Fitting a minibinder to the surface of Endonuclease V

This site on bacterial Endonuclease V poses a mixed chemical problem. Nonpolar helical surface lies beside a strand offering backbone hydrogen bonds, with charged side chains nearby. A binder has to cover the oily parts without depriving polar groups of partners. All structures and binding outcomes here come from computation, and none has been measured.

The target sequence is: MILAVDVHYQKEAAIVGGVLFRGWHDAKPLKELVISCSITDNYIPGQFYRRELPCIAALLQQVSESLECIVIDGFVYLGRTREPGLGKHLRDMLDQKVVVIGVAKTPFRDTPKSCEVLRGNSRNPLYVTADGMKEDRARFLIKNMHGKNRVPTLLKYVDRLCKADVSHY

The starting binder, 69 residues forming a leading loop and two helices, is: MKKKPVEFSDKILKILYKHTIKLYKKYLKAKKEGKKKKAKYNFKEFLFFKKLYKNIKKENKKRRKKEKQ

Predicted structure:
């Protein structure tokens, strides 16, 4: 199973979405997951991507399926120096048992051109990094995901899921 | 679809704690090997995750206290 995840922040909560799918070309999720995590502005300002880790971990507690790979909105490795990003921390927290692919929509400082993936007719690349899989393989998989647009269908799906949720507690 | 914010469970706190300890161990290893840049990075990450862990734990305690009132 493959899980794509995304996090959308509100003032007093983080909305965490996930879509489970079996094949890299799937157009529809097998399962949708949405949770709202209680998180405050007191969690270290300016380093928001690291705050996503407990949120993603909480979503993973709702997943009973065996995961081969997790796709995140962000980086596994940052820039040319390849400092650990969100995805590397996530994989290490999972004891390196699950492949992590990071698909970022905006570059990080000094992002290598080798991370870039062009999809459809878009001139605006996605930026792909990975751990537990060769990065050229990860780029191939992301390039060939379902959809005609810059962002794959299922990655856009999970982004919309996080933003369309009218969370009431 | 859940409509209520969930607090981070004790299991999540345990996972964060283990990760924090791993970062401290990476710092000590890098320091022993004379890799100053790597040591600085891992110590900074250790401090971040330590603070994150403590803040979540504090918020859970505060939330549970409110629920009893």
């Amino acid at each position: 199973m493959i899980l794509a995840v995304d996090v959308h922040y509100q003032k007093e909560a983080a909305i965490v979405g996930g879509v489970l799918f079996r094949g890299w070309h799937d157009a529809k999720p097998l399962k949708e997951l949405v949770i709202s995590c209680s998180i405050t502005d007191n969690y270290i300002p300016g380093q928001f991507y690291r705050r996503e880790l407990p949120c993603i971990a909480a979503l993973l507690q709702q997943v009973s399926e065996s995961l081969e790979c997790i796709v995140i909105d962000g980086f596994v490795y940052l820039g040319r120096t390849r400092e650990p990003g969100l995805g590397k921390h996530l994989r290490d927290m999972l004891d390196q048992k699950v492949v992590v692919i990071g698909v970022a929509k905006t570059p990080f400082r000094d992002t290598p051109k080798s991370c870039e993936v062009l999809r459809g007719n878009s001139r605006n690349p996605l930026y792909v990094t990975a751990d537990g899989m060769k990065e050229d393989r990860a780029r191939f998989l992301i390039k060939n995901m379902h959809g005609k647009n810059r962002v794959p269908t299922l990655l856009k799906y999970v982004d919309r899921l996080c933003k369309a949720d009218v969370s009431h507690y | 679809m859940k409509k209520k914010p969930v607090e981070f469970s004790d299991k999540i706190l345990k996972i964060l704690y283990k990760h924090t300890i791993k970062l401290y161990k990476k710092y000590l290893k890098a320091k022993k090997e004379g890799k100053k840049k790597k040591a600085k990075y891992n110590f900074k990450e250790f401090l971040f995750f330590k603070k994150l862990y403590k803040n979540i734990k504090k918020e859970n305690k505060k939330r549970r206290k409110k629920e009893k009132q």

Each step makes one mutation in the parent sequence, the best binder so far.

Step 1 changes asparagine 55 to arginine in the second helix, where it grazes target Asn42. The mutation is predicted to be damaging. No reliable binding arrangement emerges, so contacts cannot explain why.

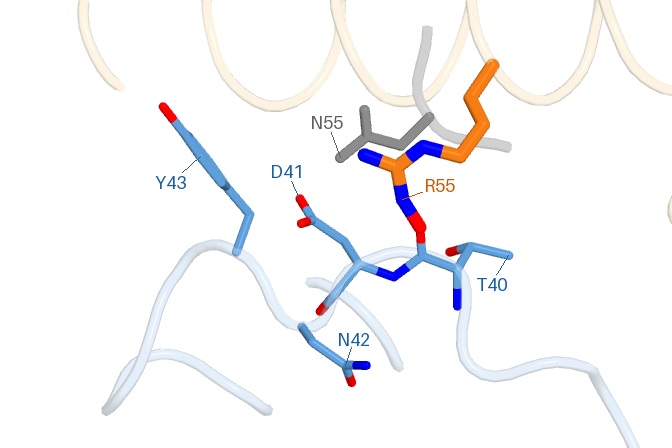
Asparagine 55 (gray) to arginine (orange), with target Asp41, Asn42 and Tyr43 in blue. These views use one predicted model apiece and draw its polar contacts as dashes; the text counts only contacts that most of the models share.

Step 2 changes arginine 63 to glutamate, further along that helix, where it hydrogen-bonds to target Ser38. The charge reversal is predicted to be tolerated, without gain, and the parent stays. Glu63 has no lasting partner, suggesting that the bond contributes little.

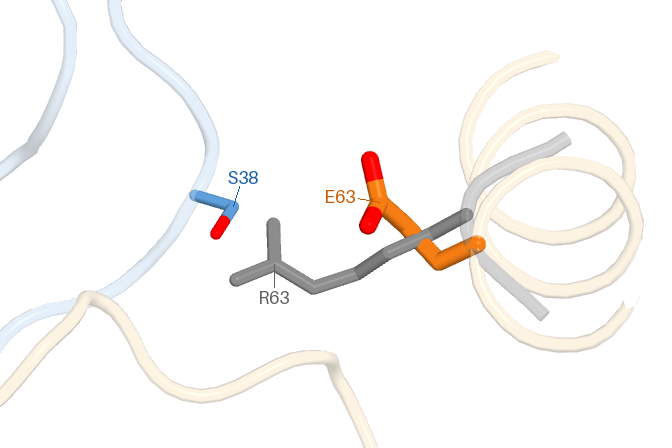
Arginine 63 to glutamate, beside target Ser38.

Step 3 changes histidine 19 to phenylalanine in the first helix. The histidine hydrogen-bonds to target His89 and rests against it and Met93. This is predicted to stabilize the complex greatly, and it is carried forward. Phe19 gives up the hydrogen bond, keeps both neighbors and reaches target Leu53. A nonpolar ring probably suits this largely oily patch because it is cheaper to remove from water. Elsewhere, binder Phe8 gains target Ile39, and binder Lys11 hydrogen-bonds to target Gln61.

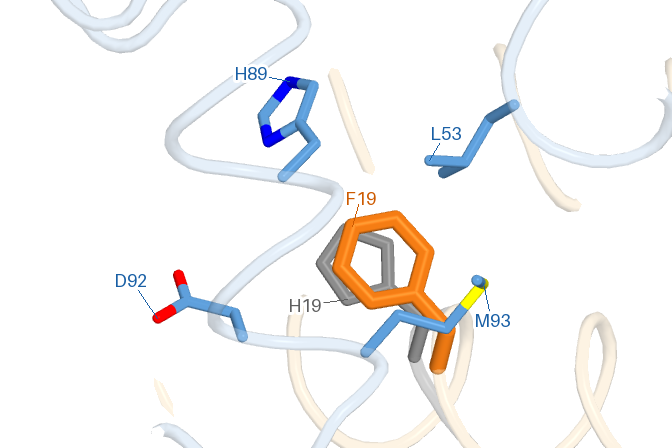
Histidine 19 to phenylalanine, among target Leu53, His89 and Met93.

Step 4 tries asparagine 55 to arginine on the new parent, again replacing a faint contact with target Asn42. Severe destabilization is predicted. Arg55 only brushes target Asp41, while binder Ile12 and Ile56 lose target Pro54, so the cost may lie in disturbed packing elsewhere.

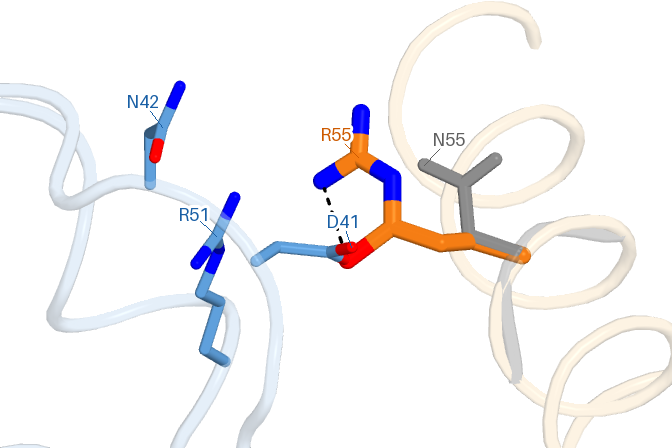
Asparagine 55 to arginine, near target Asp41, Asn42 and Arg51.

Step 5 changes lysine 22 to arginine in the first helix. The lysine forms a salt bridge with target Asp95 and a hydrogen bond to the backbone of target Asp92. The swap is predicted to be very damaging. The binder shifts, Arg22 lies against target Thr40, and binder Val6 loses its backbone bond to target Ser38. The charge is unchanged, so arginine's broader tip may fit the original site poorly.

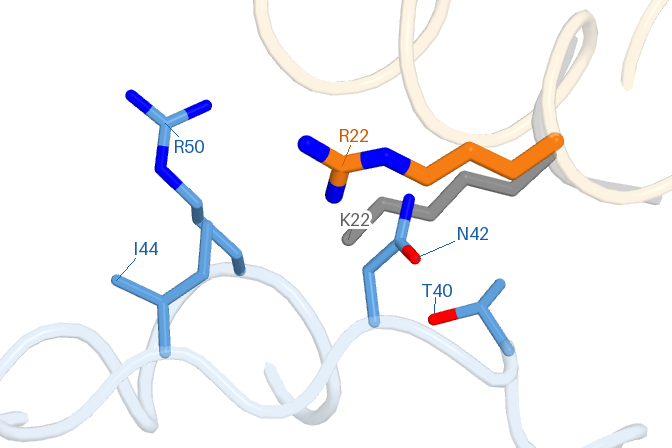
Lysine 22 to arginine, with the old binder overlaid on the new pose, near target Thr40, Asn42, Ile44 and Arg50.

Step 6 changes glutamate 45 to aspartate in the second helix. The glutamate lies against target Arg50 and His89, forming a salt bridge and a hydrogen bond respectively. Shortening it is predicted to destabilize the complex. Asp45 keeps the bridge but trades His89 for target Tyr49, and the binder moves, rearranging its loop contacts. Glutamate's reach seems to matter.

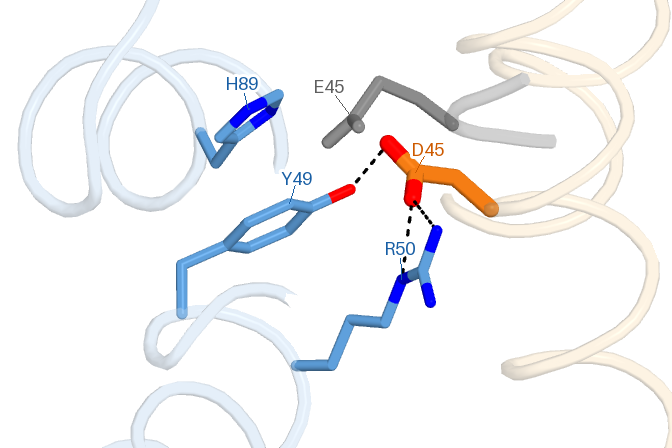
Glutamate 45 to aspartate, with target Tyr49, Arg50 and His89.

Step 7 changes proline 5 to isoleucine in the leading loop, where it sits against target Ala13 and Ser38. This is predicted to be highly damaging. Ile5 merely skims target Ser36 and Ser38, and binder Phe8 and Ile12 lose some packing. Proline's rigid ring may hold the loop in shape beside the target strand.

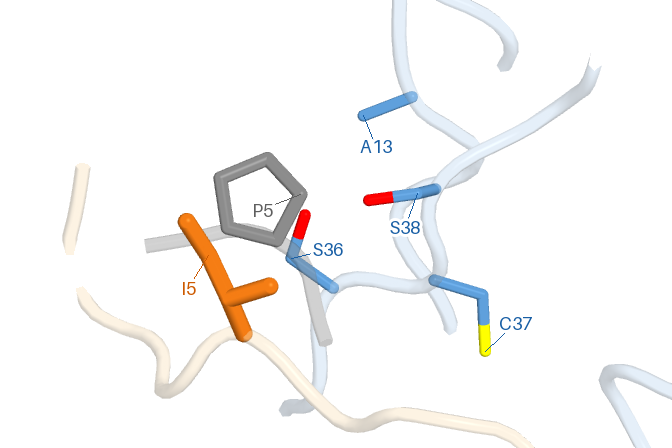
Proline 5 to isoleucine, beside target Ala13, Ser36 and Ser38.

Step 8 changes asparagine 55 to leucine, at the fringe of target Asn42. The complex is predicted to be strongly destabilized. Leu55 meets target Tyr43, but binder Ile12 again loses target Pro54. A new nonpolar contact apparently need not repay what it disturbs.

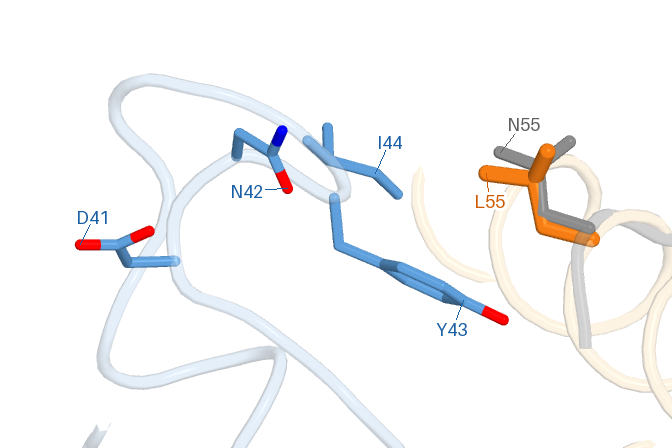
Asparagine 55 to leucine, near target Asn42 and Tyr43.

Step 9 changes phenylalanine 19 to lysine, replacing the ring against target Leu53, His89 and Met93. The mutation is predicted to be severely damaging. The binder cannot be placed with confidence, though burying a charge in that patch would plausibly be costly.

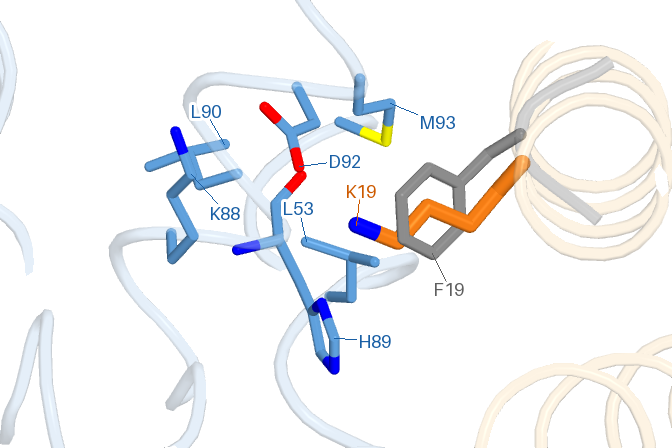
Phenylalanine 19 to lysine, with the variant overlaid on the earlier pose, among target Leu53, His89 and Met93.

Step 10 changes tyrosine 41 to methionine in the second helix. The tyrosine covers target Glu83 and Pro84 and hydrogen-bonds to the latter's backbone. Destabilization is predicted. Met41 touches both residues but lacks the bond, hinting that the hydroxyl is useful, although binder Phe8 also loses target Ile39.

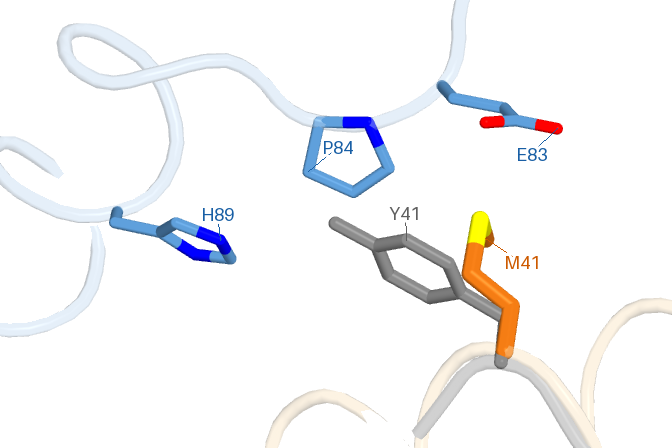
Tyrosine 41 to methionine, beside target Glu83 and Pro84.

Step 11 changes isoleucine 12 to valine in the first helix, where it contacts target Pro54, Ala57, Ala58 and Gln61. This is predicted to be advantageous, and Val12 joins Phe19 in the parent sequence. Valine keeps the proline and alanines while releasing Gln61. The smaller branched side chain may sit more comfortably against this helix.

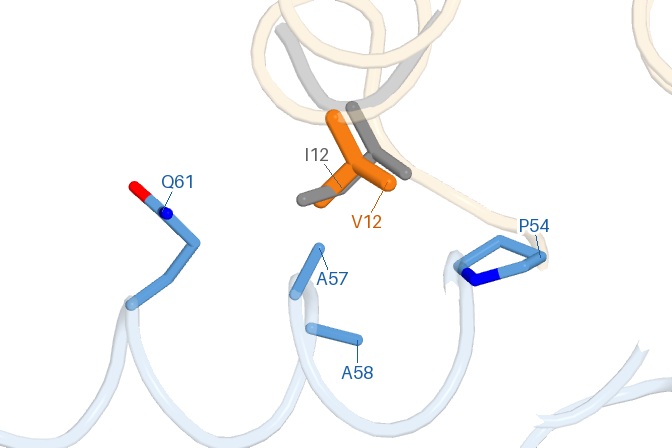
Isoleucine 12 to valine, facing target Pro54, Ala57, Ala58 and Gln61.

Step 12 changes lysine 3 to isoleucine in the leading loop, where it scarcely reaches target His168. The predicted effect is neutral, so Lys3 stays. Ile3 settles against target Ser36 and Val166, but packing so near a possibly mobile chain end may be worth little.

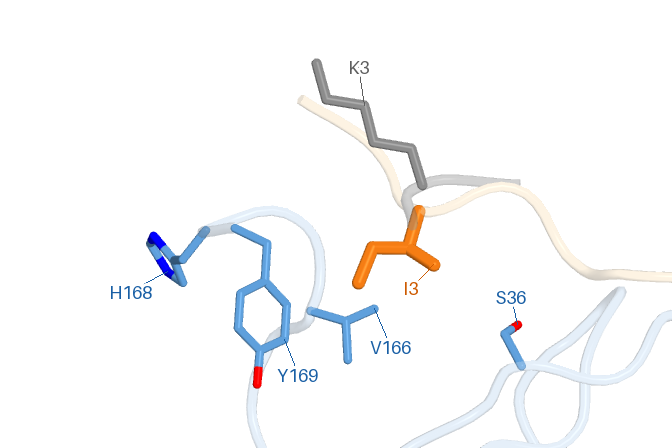
Lysine 3 to isoleucine, near target Ser36, Val166 and His168.

Step 13 tries glutamate 45 to aspartate on the updated parent, where glutamate still links target Arg50 and His89. This time it is predicted to be very damaging. Asp45 again keeps Arg50 and turns to target Tyr49, the binder shifts, and its Val6 loses the backbone bond to target Ser38. The repetition supports the idea that charge alone is insufficient here.

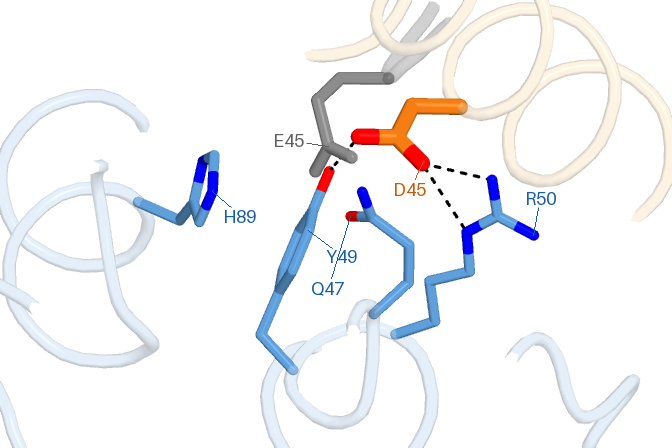
Glutamate 45 to aspartate, among target Gln47, Tyr49, Arg50 and His89.

Step 14 changes tyrosine 41 to threonine, replacing the ring on target Glu83 and Pro84. It is predicted to destabilize the complex. Thr41 makes no persistent contact, and the binder moves. Threonine has a hydroxyl too, but is probably too short to deliver it to the target backbone.

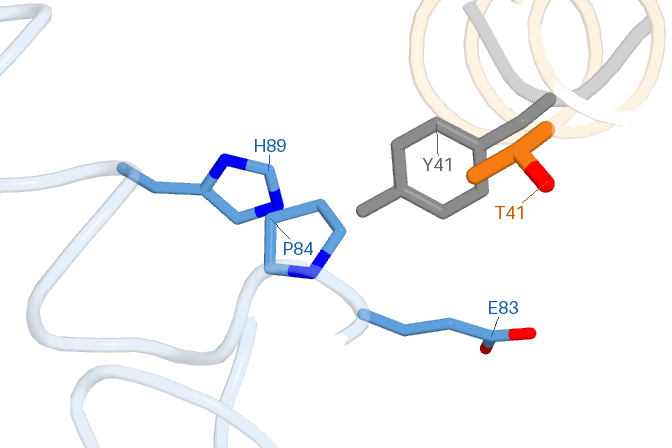
Tyrosine 41 to threonine, with target Glu83, Pro84 and His89.

Step 15 changes proline 5 to tyrosine, next to target Ala13 and Ser38. This is predicted to be damaging. Tyr5 leans on target Ser36, and binder Lys4 gains a backbone bond to that serine, while binder Val6 loses its bond to target Ser38. The loop appears to slip along the strand, consistent with proline setting its alignment.

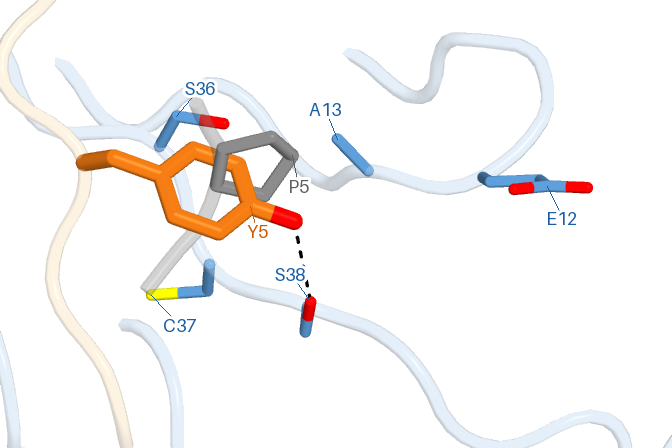
Proline 5 to tyrosine, beside target Ala13, Ser36 and Ser38.

Step 16 changes glutamate 45 to arginine, opposite its target partners Arg50 and His89. A large destabilization is predicted. No dependable placement is found, but repulsion between the arginines is a reasonable inference.

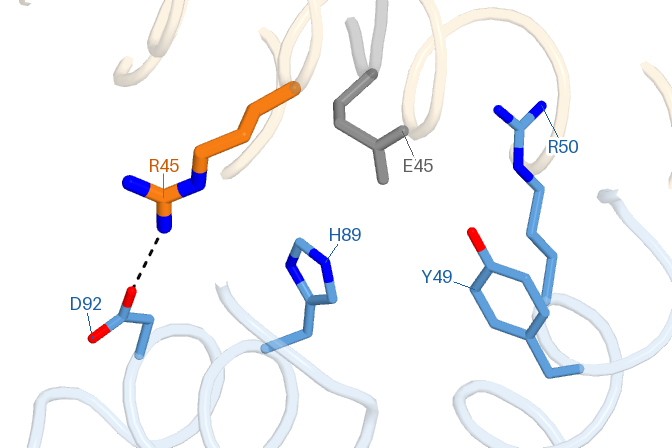
Glutamate 45 to arginine, near target Arg50 and His89.

Step 17 changes glutamate 45 to histidine, facing the same target pair. This too is predicted to be highly damaging. His45 only grazes target His89, and a mostly neutral ring presumably cannot replace the salt bridge.

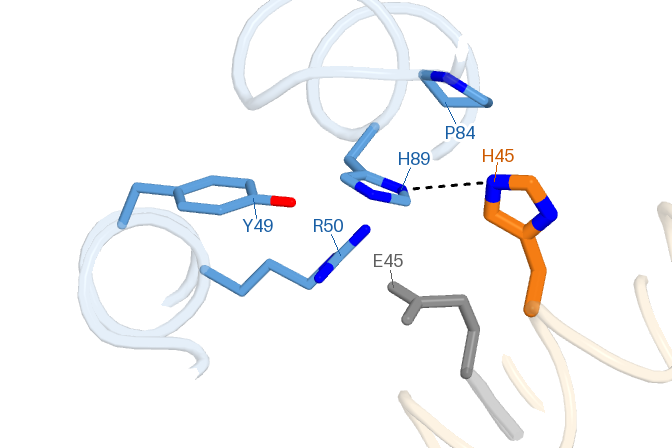
Glutamate 45 to histidine, with target Arg50 and His89.

Step 18 changes lysine 18 to asparagine in the first helix, where it forms a salt bridge with target Asp95. The mutation is predicted to be tolerated, without benefit, and is not kept. Asn18 holds no steady contact, while binder Lys51 gains target Ile44. Binder Lys22 also pairs with Asp95, which may make the lost bridge dispensable.

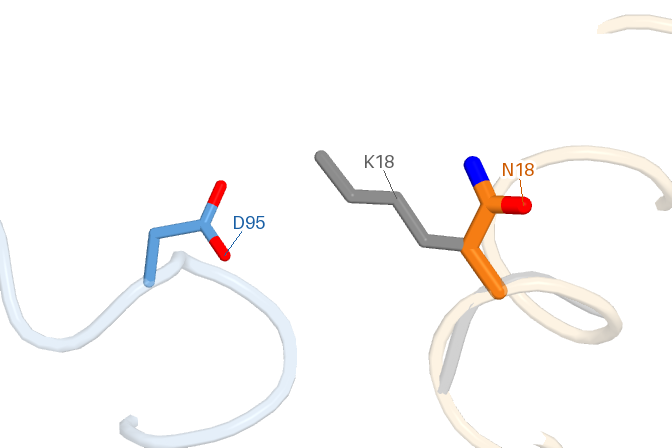
Lysine 18 to asparagine, beside target Asp95.

The best design combines histidine 19 to phenylalanine with isoleucine 12 to valine. It is predicted to form a far more stable complex than the start, with a confidently modelled interface.

Its sequence is: MKKKPVEFSDKVLKILYKFTIKLYKKYLKAKKEGKKKKAKYNFKEFLFFKKLYKNIKKENKKRRKKEKQ

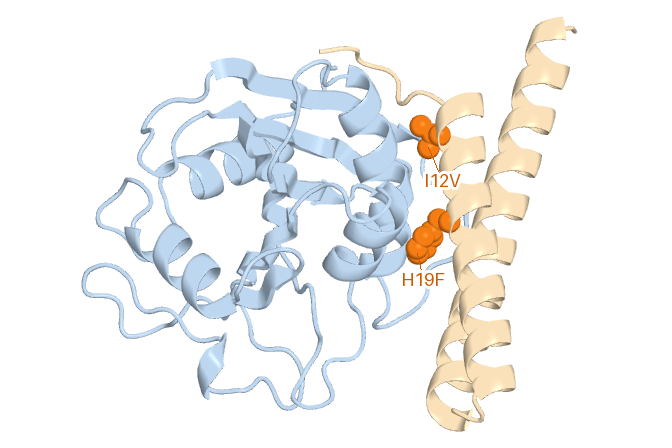
The final complex, with the target pale blue, the binder pale orange and the changed side chains, Phe19 and Val12, as orange spheres.

The predictions favor a well-fitted nonpolar center. Binder position 19 does best with an uncharged aromatic ring against target Leu53, His89 and Met93, and position 12 with a compact valine against target Pro54, Ala57 and Ala58. Binder Phe8, Ile15, Phe48, Phe49, Leu52 and Ile56 add packing, though no step tests them.

Around that center, the predictions favor precise geometry in the binder: Pro5 beside the backbone bonds of Val6, Lys22 at target Asp92 and Asp95, Tyr41 reaching target Pro84, and Glu45 spanning target Arg50 and His89. They disfavor a positive charge at binder position 19, arginine or leucine in place of Asn55, and even charge-preserving swaps at 22 and 45. Binder positions 3, 18 and 63 appear more forgiving, each on the evidence of a single mutation.